# Designing a minibinder against SepF

A lone leucine sits among the glutamates, aspartates and other residues of a helical patch on SepF, a cell division protein, here from an unclassified Candidatus Altiarchaeales archaeon. That patch is the site for a 94-residue minibinder.

Target sequence: MGVLDIFSGGKPGREEEIDINEFLEGISHVDEDTAKAWVEVMKLERAEDVDSITSKLEANNIVVIDISPMLKNKEGIKKSVMELKKVCLEIDGDIGRVSSHQIIAVPEGMRVRKS

Starting binder: SDALLKRPLDKDAGNKLVDKLEKDLKKAGIDPKNVPAIIAAAKEVVKTAKTNLDFYKGLFRNTRYIMKGVPYEKSQAASDLVDKNFEEFLAAQN

This is the structural model for those sequences.
């Protein structure tokens, strides 16, 4: 029969927590001159920012939008998100929630899917 | 409802929307230079849109484009009037 090996656990070790930001910073820059499109990371700080976001979508870019700057202005967020939803409808793109304070808008031909 | 949006555009109802939209835009103080452009574009959408959804998309896109660079409060007011008139237009078809 086989021998059952009792294994002391591995070394008592330091807990190692992955710092995603540090990991991402260690990756070399991609050659930006070859980009066919961008994933823009933007903040919604005021209502006028909807125009800037719309311009990126019309240029066929994806936009990840941090709405946390406007959290205390619920009516302003509602208005701005509804306007972005109408833009995405018009260009045949899409819009969806990424997290509690982040939304994503995508240009023509793309859809936001959550599994 | 989604069914109403997919319905073919009734051109007479569409033209009535455009007439009311013109009155609402003037009453809201939209710059007189922009109102004729918005209405001319809206009349073309009535001619070419296949469905109520296509009609809305055209109204929204053209109004937003024509109002580009205008102070935000005015461009938003114009967009709101497009939405209001389109909601009334759909409601009249129930």
């Amino acid at each position: 029969m086989g021998v059952l090996d009792i294994f002391s656990g591995g070394k008592p070790g330091r807990e190692e927590e992955i710092d995603i930001n540090e990991f991402l910073e260690g990756i070399s820059h991609v050659d930006e001159d070859t980009a066919k499109a961008w994933v823009e990371v933007m903040k919604l700080e005021r209502a006028e920012d909807v125009d800037s976001i719309t311009s990126k979508l019309e240029a066929n870019n994806i936009v990840v939008i941090d709405i946390s700057p406007m959290l205390k202005n619920k009516e302003g967020i509602k208005k701005s998100v509804m306007e972005l939803k109408k833009v995405c409808l018009e260009i045949d793109g899409d819009i969806g929630r990424v997290s509690s304070h982040q939304i994503i808008a995508v240009p023509e031909g793309m859809r936001v899917r959550k599994s | 409802s989604d069914a109403l949006l997919k319905r073919p555009l009734d051109k007479d109802a569409g033209n009535k929307l455009v007439d009311k939209l013109e009155k609402d835009l003037k009453k809201a103080g939209i710059d007189p230079k922009n109102v004729p452009a918005i209405i001319a574009a809206a009349k073309e959408v009535v001619k070419t849109a296949k469905t109520n959804l296509d009609f809305y998309k055209g109204l929204f896109r053209n109004t937003r484009y024509i109002m580009k660079g205008v102070p935000y409060e005015k461009s938003q007011a114009a967009s709101d009037l497009v939405d209001k008139n389109f909601e009334e237009f759909l409601a009249a078809q129930n």

The binder faces the site with helices 3 and 4. Each design is compared with the baseline, the best design up to that point, and replacements always refer to the binder. All structures and outcomes here are computed predictions, plausible but untested by experiment.

## Y56W and F60A

Problem: What happens when one helix 3 aromatic grows and another is cut back, with Y56W and F60A?

Solution: The pair is predicted to be deleterious, and the baseline stands. Y56 rests on the target's leucine, L89, while F60 covers target E83, K86, V87 and E90. The variant has no reliable docking arrangement. Tryptophan may crowd the site or alanine may leave a gap, but their effects cannot be separated.

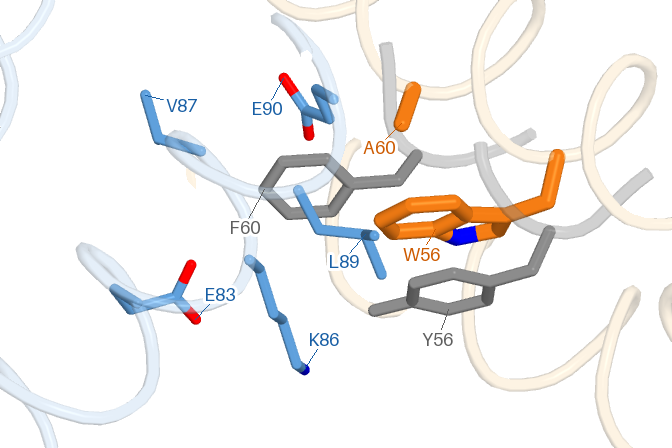
Y56W and F60A near E83, K86, V87, L89 and E90, with old side chains in gray, new ones in orange and target residues in blue. Dashes in these pictures mark polar contacts in a single prediction; the text follows the consensus of the predictions, so the two can differ.

## F60R

Problem: How does a positive charge fare on helix 3, through F60R?

Solution: A large predicted gain makes this the new baseline. Arginine still lies against target K86 and E90, and it adds salt bridges to E83 and E90. These apparently outweigh the like charge of K86 and the loss of binder R61's bridge to E90. Binder Y72 also picks up contact with target D51.

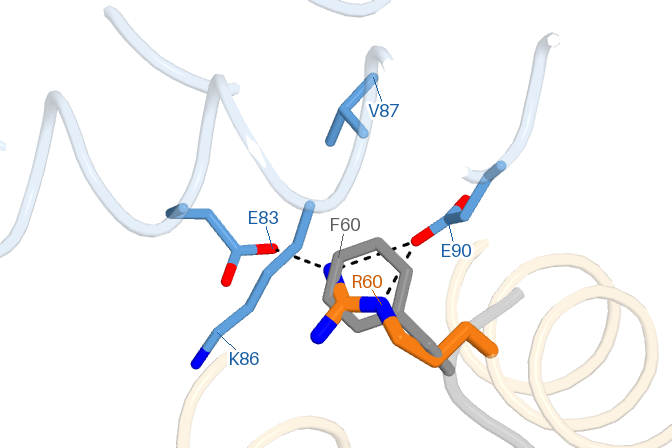
F60R beside target E83, K86, V87 and E90.

## N15D, S75K and Q76K

Problem: What does N15D on helix 1 do together with S75K and Q76K on helix 4?

Solution: The set is predicted to be beneficial and joins the baseline. Where serine only grazes target D51, K75 forms a salt bridge. K76 gives up glutamine's hydrogen bond to target E83 but stays against it, and position 15 makes no lasting contact either way. The new bridge is a plausible contributor, though this design does not isolate it.

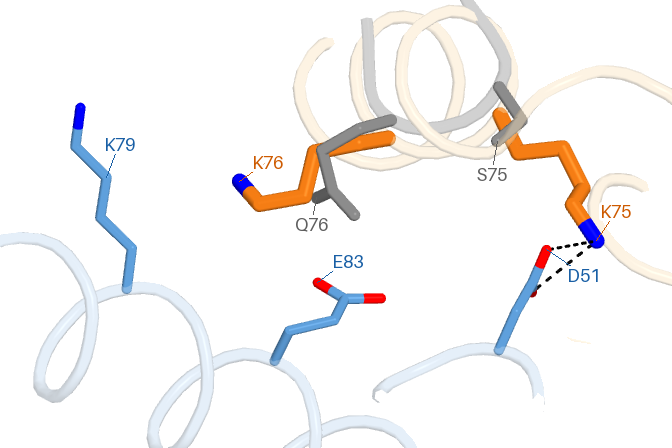
S75K and Q76K with target D51, K79 and E83.

## R60D

Problem: What follows from reversing a helix 3 charge with R60D?

Solution: The result is a large predicted loss, so arginine stays. Its bridges to target E83 and E90 give way to a complex that cannot be modelled with confidence. A short, negative aspartate is probably repelled by those same glutamates.

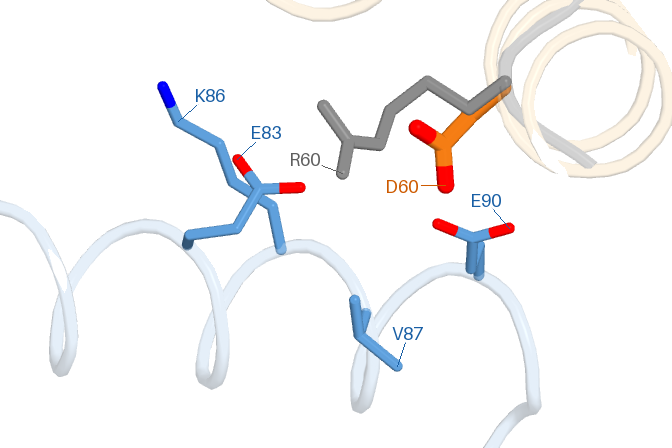
R60D laid onto the earlier design's pose, near target E83, K86, V87 and E90.

## A42L and A91E

Problem: How does the binder respond to A42L on helix 2 and A91E on helix 4?

Solution: Together they bring a predicted loss and are set aside. Neither position steadily touches the target, before or after, so the contacts offer no explanation.

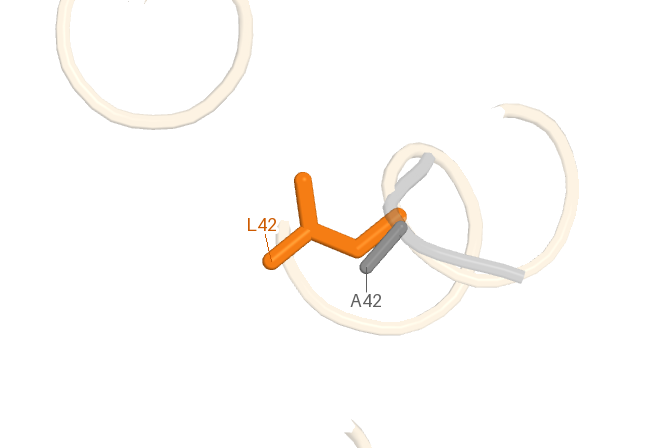
A42L, with no target residue close enough to draw.

## Y56R

Problem: What is the effect of another helix 3 arginine, Y56R?

Solution: It is predicted to be strongly deleterious and is not kept. Tyrosine lies against target L89, whereas the arginine variant finds no dependable placement. The leucine likely favors a ring over a charged neighbor.

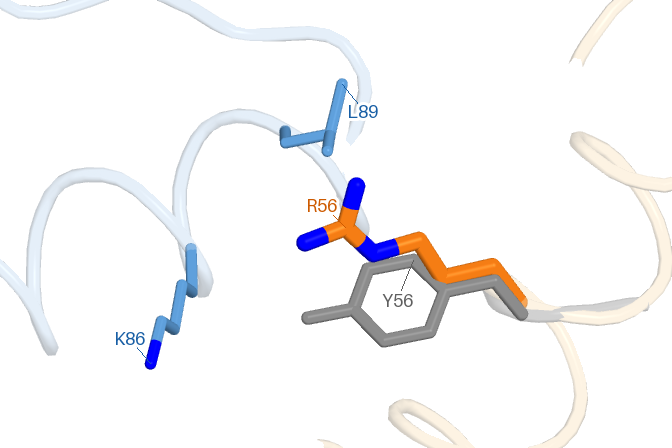
Y56R laid onto the earlier design's pose, near target K86 and L89.

## R61K

Problem: Does it matter which basic residue occupies this helix 3 position, as tested by R61K?

Solution: The replacement is predicted to be neutral, leaving the baseline unchanged. R61 hydrogen-bonds with target E90 through backbone atoms, while lysine only brushes that residue. Those bonds seem to contribute little.

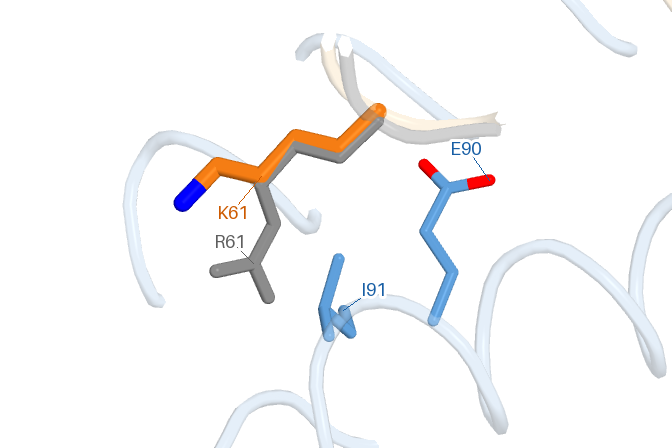
R61K next to target E90 and I91.

## K75M

Problem: What happens when K75M puts an uncharged chain of similar length on helix 4?

Solution: A large predicted loss follows, and lysine remains. Methionine cannot reproduce the salt bridge to target D51, and the binder's placement becomes uncertain. With size roughly preserved, charge looks like the important property.

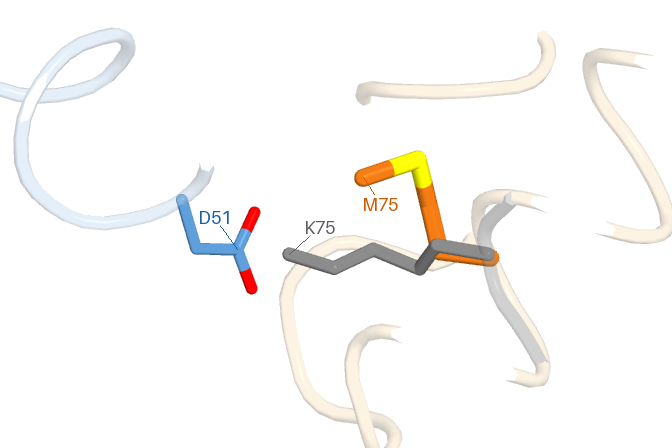
K75M laid onto the earlier design's pose, beside target D51.

## R60D and K76Y

Problem: How does R60D behave when paired with K76Y on helix 4?

Solution: The combination is predicted to be strongly deleterious and is dropped. In the baseline, R60 bridges target E83 and E90, and K76 leans on E83. The variant yields no trustworthy complex. Since R60D does that alone, little can be learned about the tyrosine.

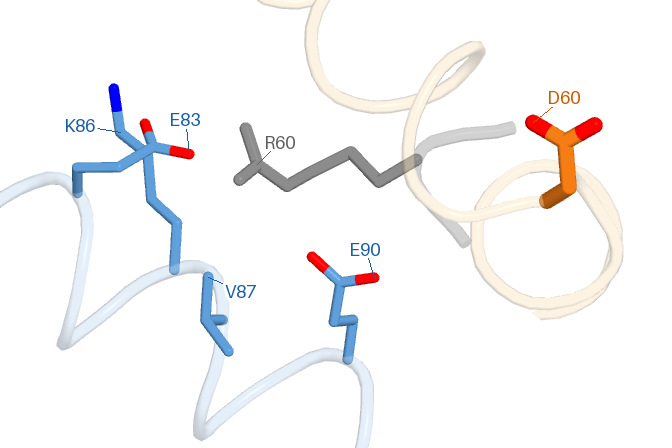
R60D laid onto the earlier design's pose, with target E83, K86, V87 and E90.

## R61Y and Y65Q

Problem: What comes of adding one tyrosine to helix 3 and removing another, with R61Y and Y65Q?

Solution: The pair gives a predicted gain and enters the baseline. Y61 trades arginine's hydrogen bonds with target E90 for packing against I91. Q65 hydrogen-bonds to target E58, where tyrosine had no steady partner. A ring suits the nonpolar isoleucine and an amide suits the glutamate, so either could be responsible.

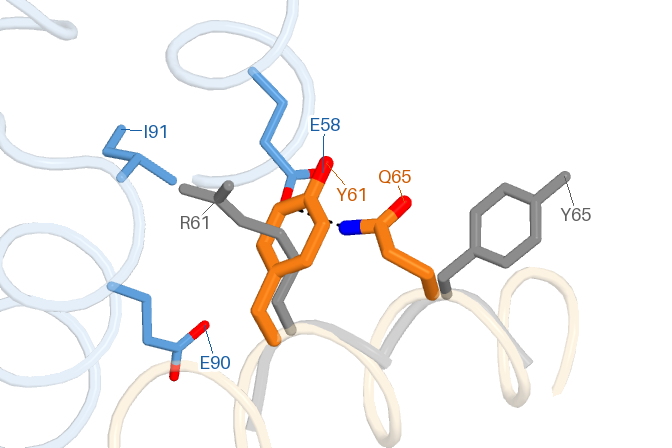
R61Y and Y65Q with target E58, E90 and I91.

## R64K

Problem: How does R64K, which preserves the charge, fare on helix 3?

Solution: The predicted loss is large, and arginine is retained. R64 bridges target E58 and E90 while packing against V87 and E90. Lysine bridges E83 and E90 instead, giving up E58 and the packing, and binder K76 loses its contact with E83. Arginine's longer reach and broad, flat tip probably span this surface in a way lysine cannot.

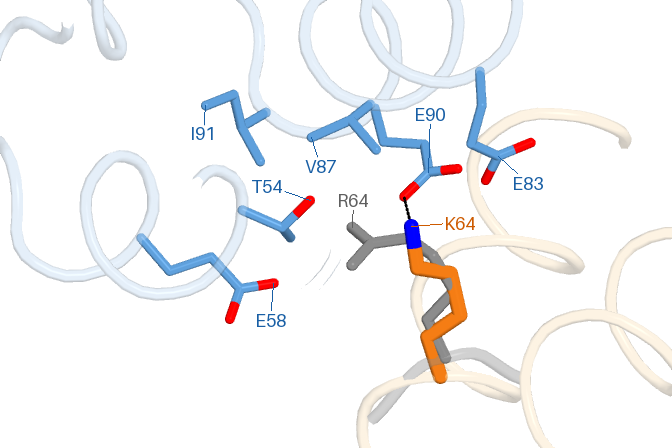
R64K among target T54, E58, E83, V87, E90 and I91.

## S79L

Problem: What does a larger, nonpolar side chain do on helix 4, through S79L?

Solution: Leucine is predicted to be beneficial and is carried forward. Both residues only skim target E83, so the contacts do not account for the result. Leucine's greater preference for helices is one possible reason.

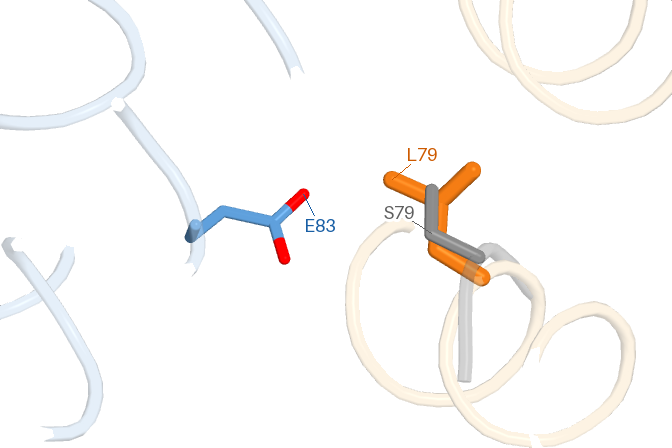
S79L near target E83.

## Y72P

Problem: What is the outcome of Y72P on helix 4?

Solution: This is a large predicted loss, and the baseline holds. Tyrosine spreads across target A47, E48, V50 and D51, while proline hardly reaches D51. Binder K76 also comes away from target E83. Losing the ring's broad footprint is a likely cause, and proline may distort the backbone too.

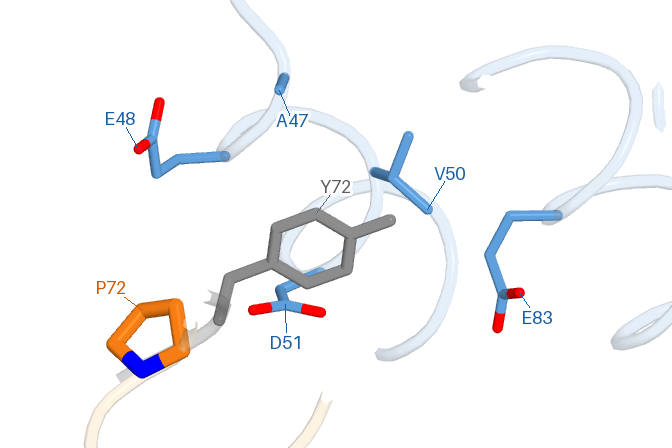
Y72P with target A47, E48, V50, D51 and E83.

## R60F, Y61R and K76Q

Problem: What happens when R60F, Y61R and K76Q restore three starting residues?

Solution: The reversal is predicted to be strongly deleterious and is not adopted. F60 packs against target K86, V87 and E90 but cannot form salt bridges. R61 touches E90, as Y61 does in the current baseline, and Q76 makes only faint contact with target K79 and E83. New links from binder Y72 and K75 to E83 evidently do not compensate. Given the earlier F60R result, position 60 is the leading suspect.

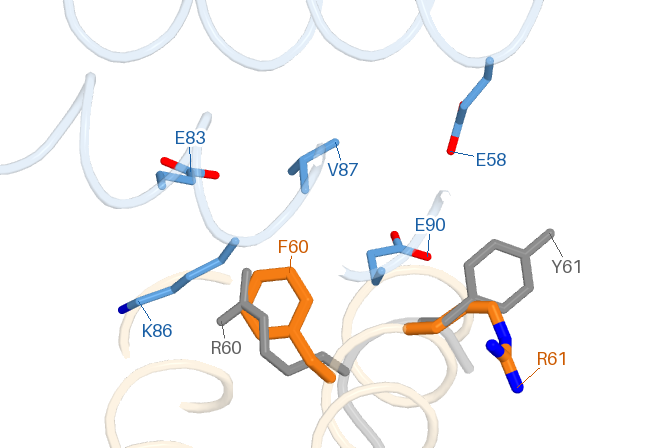
R60F and Y61R near target E58, E83, K86, V87 and E90.

## R60K, Y61I and E73A

Problem: How do R60K and Y61I on helix 3 combine with E73A on helix 4?

Solution: They produce a large predicted loss, and none is kept. The replacements alter R60's bridging of target E83 and E90, Y61's packing on E90, and E73's like-charge approach to target E48. No convincing complex emerges. Lysine may be a poor substitute at position 60, but the other changes leave that open.

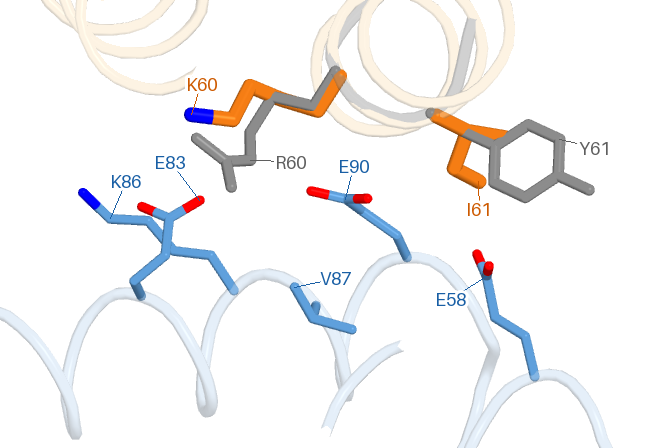
R60K and Y61I laid onto the earlier design's pose, near target E58, E83, K86, V87 and E90.

## E73P

Problem: What does proline do at this helix 4 position, in E73P?

Solution: The prediction is essentially no change, so the baseline keeps glutamate. E73 sits near the like-charged target E48, which proline scarcely touches. Either that repulsion is minor, or its relief is offset by a backbone cost.

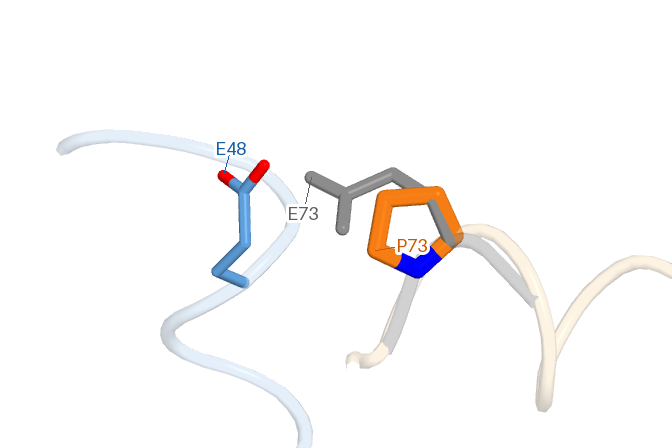
E73P beside target E48.

## The final design

The best design is the one produced by S79L, which also carries N15D, F60R, R61Y, Y65Q, S75K and Q76K. It shows a large predicted gain over the start, with a confidently modelled interface.

Final binder: SDALLKRPLDKDAGDKLVDKLEKDLKKAGIDPKNVPAIIAAAKEVVKTAKTNLDFYKGLRYNTRQIMKGVPYEKKKAALDLVDKNFEEFLAAQN

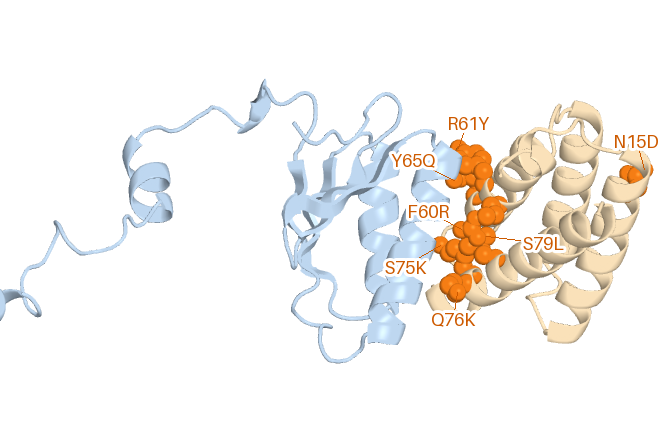
The whole final complex, with the target in pale blue, the binder in pale orange and side chains that differ from the start as orange spheres.

## What SepF wants from a binder

The predictions favor positive side chains placed precisely against the target's acids: binder R60 between E83 and E90, R64 between E58 and E90, and K75 at D51. Position 64 appears to need arginine in particular.

They also favor aromatic rings at binder positions 56 and 72, with Y56 joining L53 and K57 on target L89, and Y72 covering A47, E48, V50 and D51. Leucine is preferred over serine at position 79 for reasons that remain unclear. Y61, Q65 and K76 fit the modelled interface, though each is supported only in combination with other replacements.

The predictions argue against an acid or phenylalanine at binder position 60, lysine at 64, an uncharged side chain at 75, arginine at 56 and proline at 72. Positive charge is favored where it meets the target's acidic side chains, while its leucine is better met with nonpolar surface.